# Fitting an antibody to a charged face of KhpA

How do you hold a surface where charged side chains lie right beside greasy ones? That is the problem posed by this site on KhpA, a bacterial RNA-binding protein. Arginines and glutamates flank a strand rich in leucine and isoleucine, so a binder has to cover nonpolar surface while accommodating the charges around it.

Here is the target: MTTTSSGLVTMLETLVKAFVDHPDSVQASEGSRLDALVVELKVDPEDLGRVIGRQGRTARALRTLVGLAGQKTGKRIILQILE

And here is our starting antibody Fv: VH: EVQLQESGPSLVKPSQTLSLTCSVTGDSSLVKSWSWIRKFPGNKLEYMGYIDGDGDTYYHPSLKSRISITRDTSKNQHYLQLSSVTTEDTATYYCANMLNFYWGEGTLVTVSA VL: DIVLTQSPATLSVTPGDSVSLSCRASQSVSEYLHWYQQKSHESPRLLIKYVDLLDSGIPSRFSGSGSGTDFTLSINSVETEDFGMYFCQQGEYSPLTFGGGTKLEIK

Binder residues carry HC or LC, for heavy or light chain, and residues without a prefix belong to the target. Numbering is sequential along each chain and follows no antibody scheme. Every structure and every change in binding here comes from computation, and none has been measured.

At the start, the heavy chain meets Pro45, Glu46, Leu48 and the terminal Glu83, while the light chain covers Arg60, Arg63, Arg76 and Ile78. We compare each trial with the baseline, the best design up to that point.

## 1. HC Ser33Leu

We put leucine in place of HC Ser33, and predicted binding is weaker. This CDR-H1 serine hydrogen-bonds to Glu83 through both backbone and side chain. Leucine has no hydroxyl and needs more room, and either could matter. The variant cannot be placed reliably on the target, so we have no new contacts to inspect.

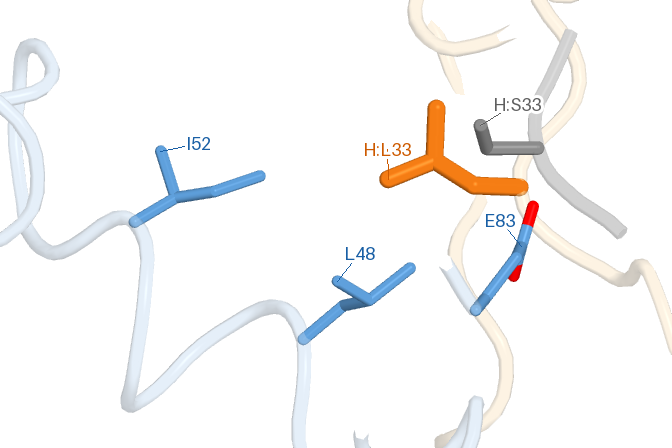
HC Ser33Leu near Leu48, Ile52 and Glu83, with the old side chain in gray, the new one in orange and target residues in blue. These views use one predicted model apiece and draw its polar contacts as dashes; a bond that most other predictions lack is treated as absent in the text.

## 2. HC Asn100Tyr and LC Asp52Ser

Together, HC Asn100Tyr and LC Asp52Ser are predicted to diminish binding. HC Asn100, in CDR-H3, only grazes Leu82. LC Asp52, in CDR-L2, forms a salt bridge with Arg76 but also sits near the like-charged Asp35, so serine gives up an attraction along with a repulsion. The variant's placement is uncertain, and we cannot assign the loss to either change.

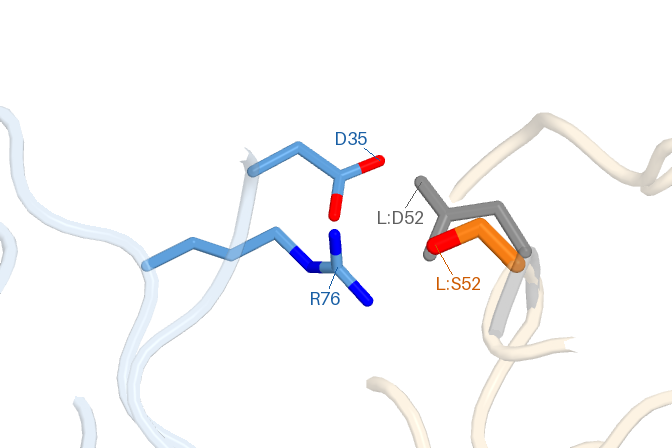
LC Asp52Ser with Asp35 and Arg76, the variant overlaid on the baseline pose.

## 3. HC Ser33Ala

Alanine at HC Ser33 is predicted to be harmful. It is essentially serine without the hydroxyl, so bulk is an unlikely explanation. No dependable pose emerges, but the result suggests that the side-chain hydrogen bond to Glu83 matters.

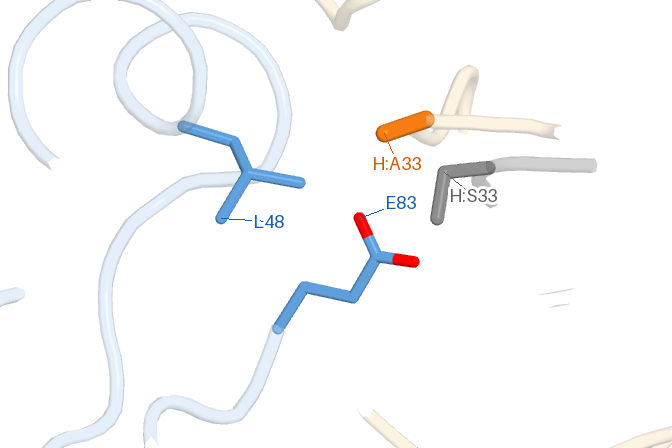
HC Ser33Ala beside Leu48 and Glu83.

## 4. HC Ser33Gly and LC Tyr93Asn

When we pair HC Ser33Gly with LC Tyr93Asn, predicted binding is weaker. Glycine again removes the hydroxyl that meets Glu83, while asparagine takes away the CDR-L3 ring that lies against Arg60. The model cannot settle on a complex. Every replacement for the serine has lacked a hydroxyl and lost ground, although here the tyrosine change may share the blame.

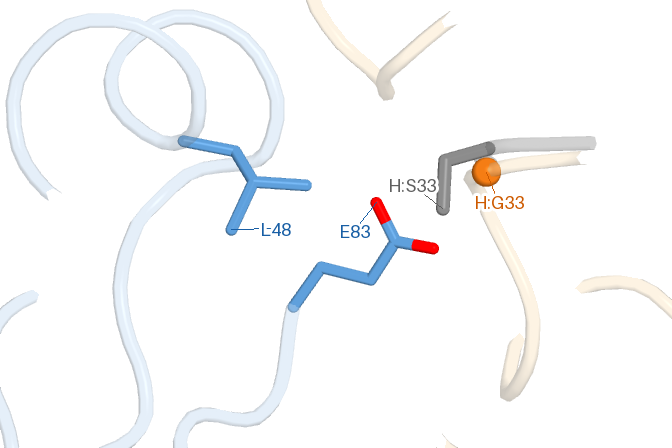
HC Ser33Gly near Leu48 and Glu83, superimposed on the baseline pose.

## 5. LC Tyr32Lys and LC Tyr50Trp

The combination of LC Tyr32Lys and LC Tyr50Trp is predicted to be damaging. LC Tyr32, in CDR-L1, rests on Arg63 and Ile78 and hydrogen-bonds to the backbone of Leu79. LC Tyr50, in CDR-L2, also covers Ile78, and its backbone bonds to Arg76.

Lysine would bring positive charge near an arginine, and tryptophan may be too broad for the space. Without a trustworthy pose, both explanations remain inferences.

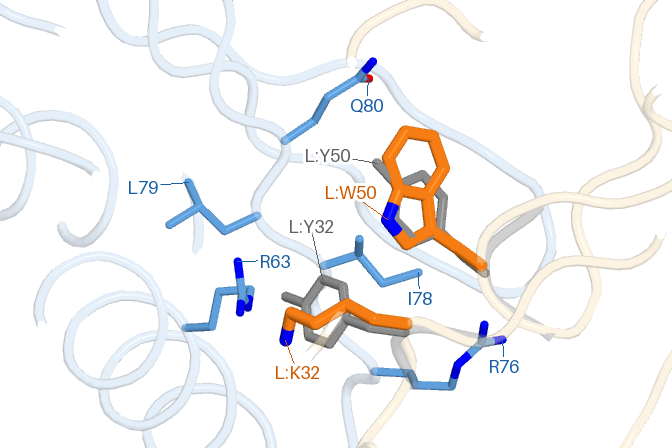
LC Tyr32Lys and LC Tyr50Trp, overlaid on the baseline pose, with Arg63, Arg76, Ile78, Leu79 and Gln80.

## 6. LC Gly91Tyr

Replacing LC Gly91 with tyrosine is predicted to diminish binding. This CDR-L3 glycine hydrogen-bonds to Arg63 through its backbone. Tyrosine has the same backbone atoms, but its ring could crowd the loop or alter its shape. That is conjecture, because the variant finds no reliable position on the target.

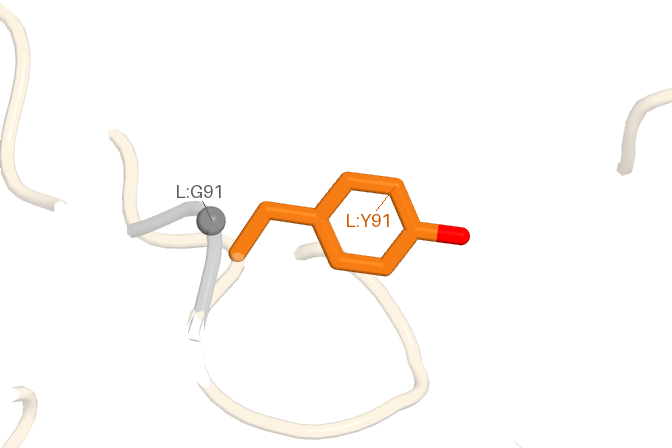
LC Gly91Tyr superimposed on the baseline pose, with no target residue near enough to draw.

## 7. HC Leu30Gly and LC Leu54Tyr

With HC Leu30Gly and LC Leu54Tyr, predicted binding is stronger. HC Leu30, in CDR-H1, has no consistent target contact, and the glycine just brushes Pro45. In CDR-L2, LC Leu54 grazes Arg33, whereas the tyrosine makes no lasting contact.

Such small differences do not explain the gain. Glycine may let its loop settle more comfortably, but we cannot separate the two changes. Both enter the baseline.

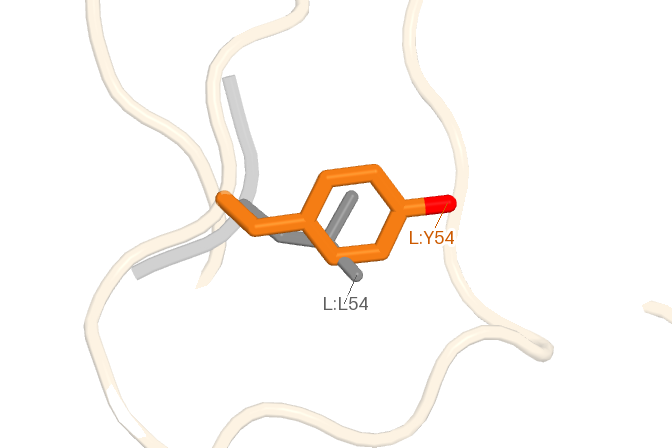
LC Leu54Tyr, with no target residue close enough to show.

## 8. HC Gly53Leu and LC Leu53Met

HC Gly53Leu together with LC Leu53Met is predicted to be very damaging. HC Gly53, in CDR-H2, lightly touches Pro45 and Glu46, and there may be little room for a side chain. LC Leu53 sits against Ala36, where methionine would be nonpolar too, but longer and more flexible. The glycine change looks more drastic, though this pair, with no credible pose, cannot establish that.

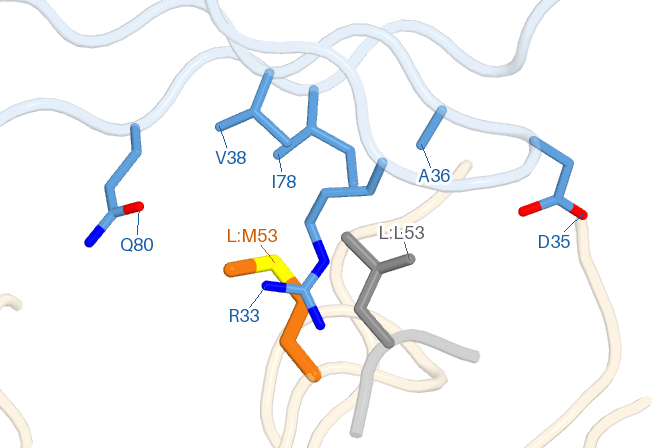
LC Leu53Met among Arg33, Asp35, Ala36, Val38, Ile78 and Gln80.

## 9. HC Lys32Tyr and LC Tyr32Asp

Next come HC Lys32Tyr and LC Tyr32Asp, and predicted binding is much weaker. HC Lys32 leans on Pro45, and its backbone bonds to Glu83. Tyrosine removes a positive charge from this acidic neighborhood.

On the light chain, aspartate might seem a good partner for Arg63, but it cannot cover Ile78 as a ring does and may not reach the Leu79 backbone. The complex is too uncertain to say which change costs more.

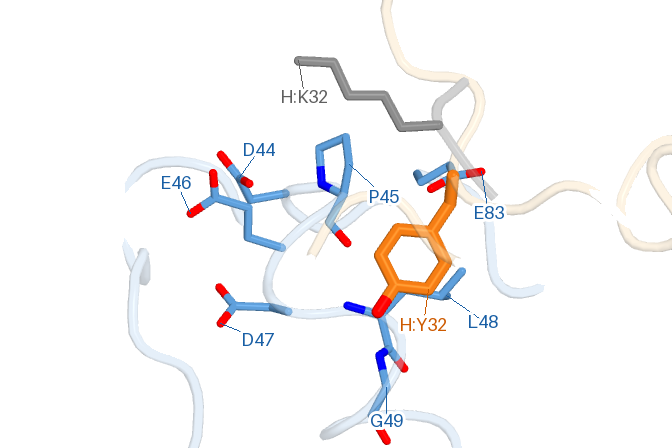
HC Lys32Tyr, overlaid on the baseline pose, near Asp44, Pro45, Glu46, Asp47 and Glu83.

## 10. HC Asp52Asn

Changing HC Asp52 to asparagine is predicted to boost binding greatly. Both residues merely skim Gly49, so direct contact tells us little. Nearby in CDR-H2, however, an unfavorable approach between the negative charges of HC Asp54 and Glu46 disappears.

Asparagine keeps roughly the shape of aspartate without its charge. The likely lesson is that this loop carried too much negative charge for an acidic part of the target. HC Asn52 joins the baseline.

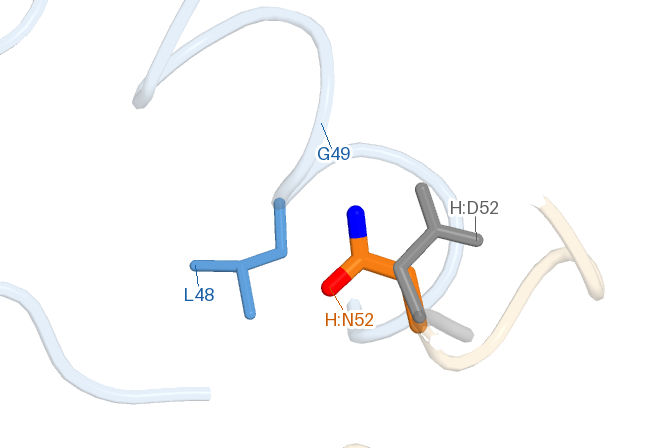
HC Asp52Asn next to Leu48 and Gly49.

## 11. HC Gly53Asn

On its own, HC Gly53Asn is predicted to be very harmful. The glycine lies at the edge of Pro45 and Glu46, and with asparagine the model no longer places the antibody convincingly. Both a polar replacement and, in trial 8, a nonpolar one have now accompanied large losses. The loop probably needs glycine's small size or its backbone freedom.

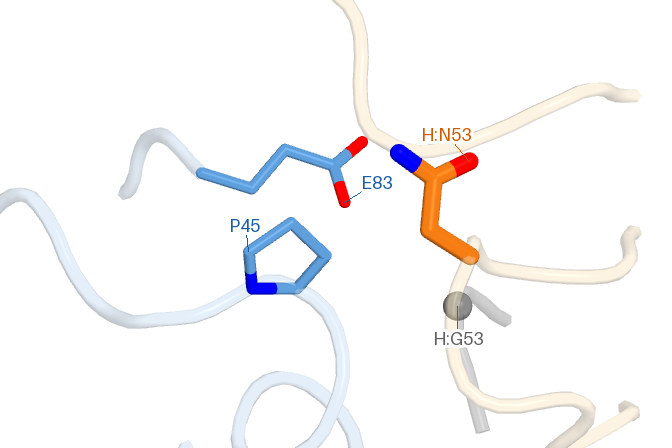
HC Gly53Asn superimposed on the baseline pose, with Pro45 and Glu83.

## 12. HC Asn52Asp and HC Leu99Asn

Combining HC Asn52Asp with HC Leu99Asn makes predicted binding much weaker. The first change restores the charge beside Gly49, undoing trial 10, and could explain a large loss by itself. The second puts a polar amide where a CDR-H3 leucine nestles against Leu48 and bonds through its backbone to Gln80. That looks like a poor match, but we have neither a dependable pose nor a separate test of it.

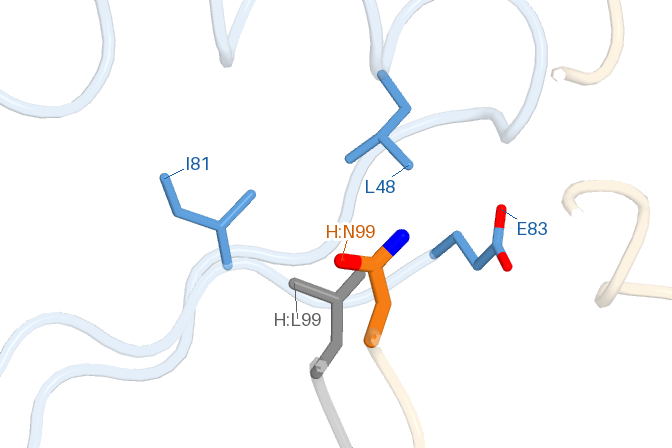
HC Leu99Asn with Leu48, Ile81 and Glu83.

## 13. HC Tyr58Arg

HC Tyr58Arg is predicted to be tolerated, with binding about the same. The CDR-H2 tyrosine has no persistent target contact. Arginine reaches the backbones of Gly49 and Gly53 and hydrogen-bonds to them, while HC Leu99 gains contact with Glu83.

Why do the new bonds bring no benefit? Perhaps the cost of ordering a flexible side chain and displacing its water cancels them. The baseline keeps its tyrosine.

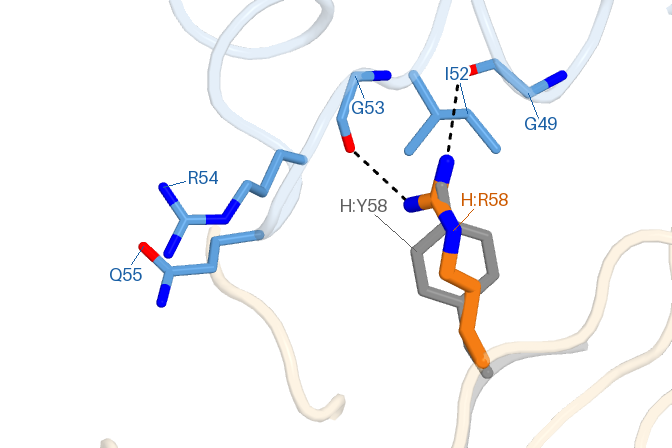
HC Tyr58Arg alongside Gly49, Ile52, Gly53, Arg54 and Gln55.

## 14. LC Glu31Leu and LC Asp52Ser

The pair LC Glu31Leu and LC Asp52Ser is predicted to be advantageous. Both original residues form salt bridges with Arg76, and those are lost. Leucine, in CDR-L1, keeps the glutamate's packing against Arg76 and Ile78. Serine makes no regular contact, and the repulsion from Asp35 goes away. Elsewhere, Arg76 trades its hydrogen bond to the LC Tyr50 backbone for one to the backbone of framework LC Gly66, and HC Leu99 gains contact with Glu83.

Nonpolar packing and reduced repulsion may outweigh the salt bridges. Yet the same serine change appears in the unfavorable pair of trial 2, and neither change is tested alone. We carry both forward.

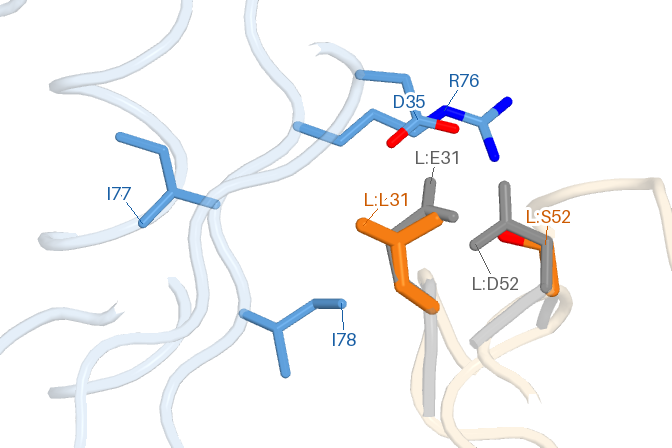
LC Glu31Leu and LC Asp52Ser with Asp35, Arg76, Ile77 and Ile78.

## 15. HC Gly30Ile

With isoleucine replacing HC Gly30, predicted binding is weaker. Glycine lightly touches Pro45 and Glu83, and isoleucine retains only the touch on Glu83. So small a difference hardly explains the loss. Together with trial 7, it suggests that this loop prefers flexibility to a bulky nonpolar residue. Glycine stays.

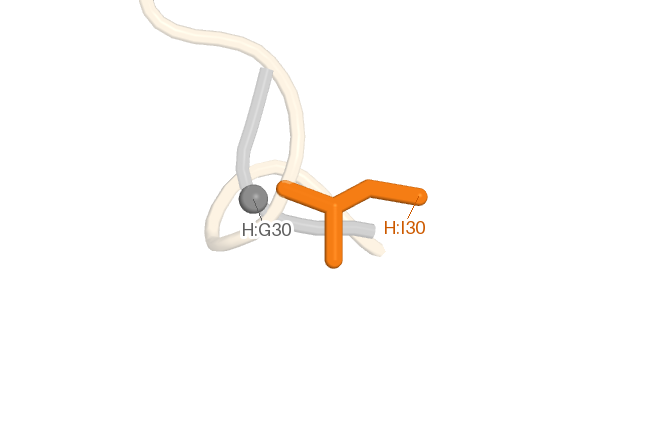
HC Gly30Ile, with no target residue within drawing range.

## What the predictions favor

The best design is the baseline from trial 14, carrying HC Leu30Gly, HC Asp52Asn, LC Glu31Leu, LC Asp52Ser and LC Leu54Tyr. Its interface is modelled with confidence, and its predicted binding is much stronger than at the start.

Here is its sequence: VH: EVQLQESGPSLVKPSQTLSLTCSVTGDSSGVKSWSWIRKFPGNKLEYMGYINGDGDTYYHPSLKSRISITRDTSKNQHYLQLSSVTTEDTATYYCANMLNFYWGEGTLVTVSA VL: DIVLTQSPATLSVTPGDSVSLSCRASQSVSLYLHWYQQKSHESPRLLIKYVSLYDSGIPSRFSGSGSGTDFTLSINSVETEDFGMYFCQQGEYSPLTFGGGTKLEIK

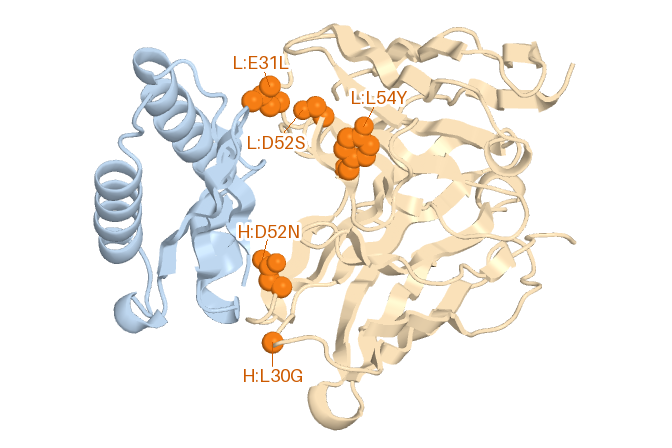
The whole final complex, with the target in pale blue, the binder in pale orange and side chains that differ from the start as orange spheres.

On the heavy chain, the predictions favor a small hydroxyl at HC Ser33 for Glu83, neutral HC Asn52 near the acidic patch, and glycine at HC positions 30 and 53. HC Lys32 on Pro45 and HC Leu99 on Leu48 complete this side, though we test them only in pairs.

On the light chain, the favored design covers Ile78 with nonpolar and aromatic side chains: LC Leu31, LC Tyr32 and LC Tyr50. In CDR-L3, LC Gly91 stays small, LC Tyr93 lies on Arg60, and LC Glu92, which we never vary, keeps a salt bridge with Arg63.

The predictions argue against crowding those glycines, removing the hydroxyl that meets Glu83, and clustering negative charge opposite Glu46. They also caution against matching every arginine with an acid: the favored design meets Arg76 with packing and a backbone hydrogen bond, and needs no salt bridge there.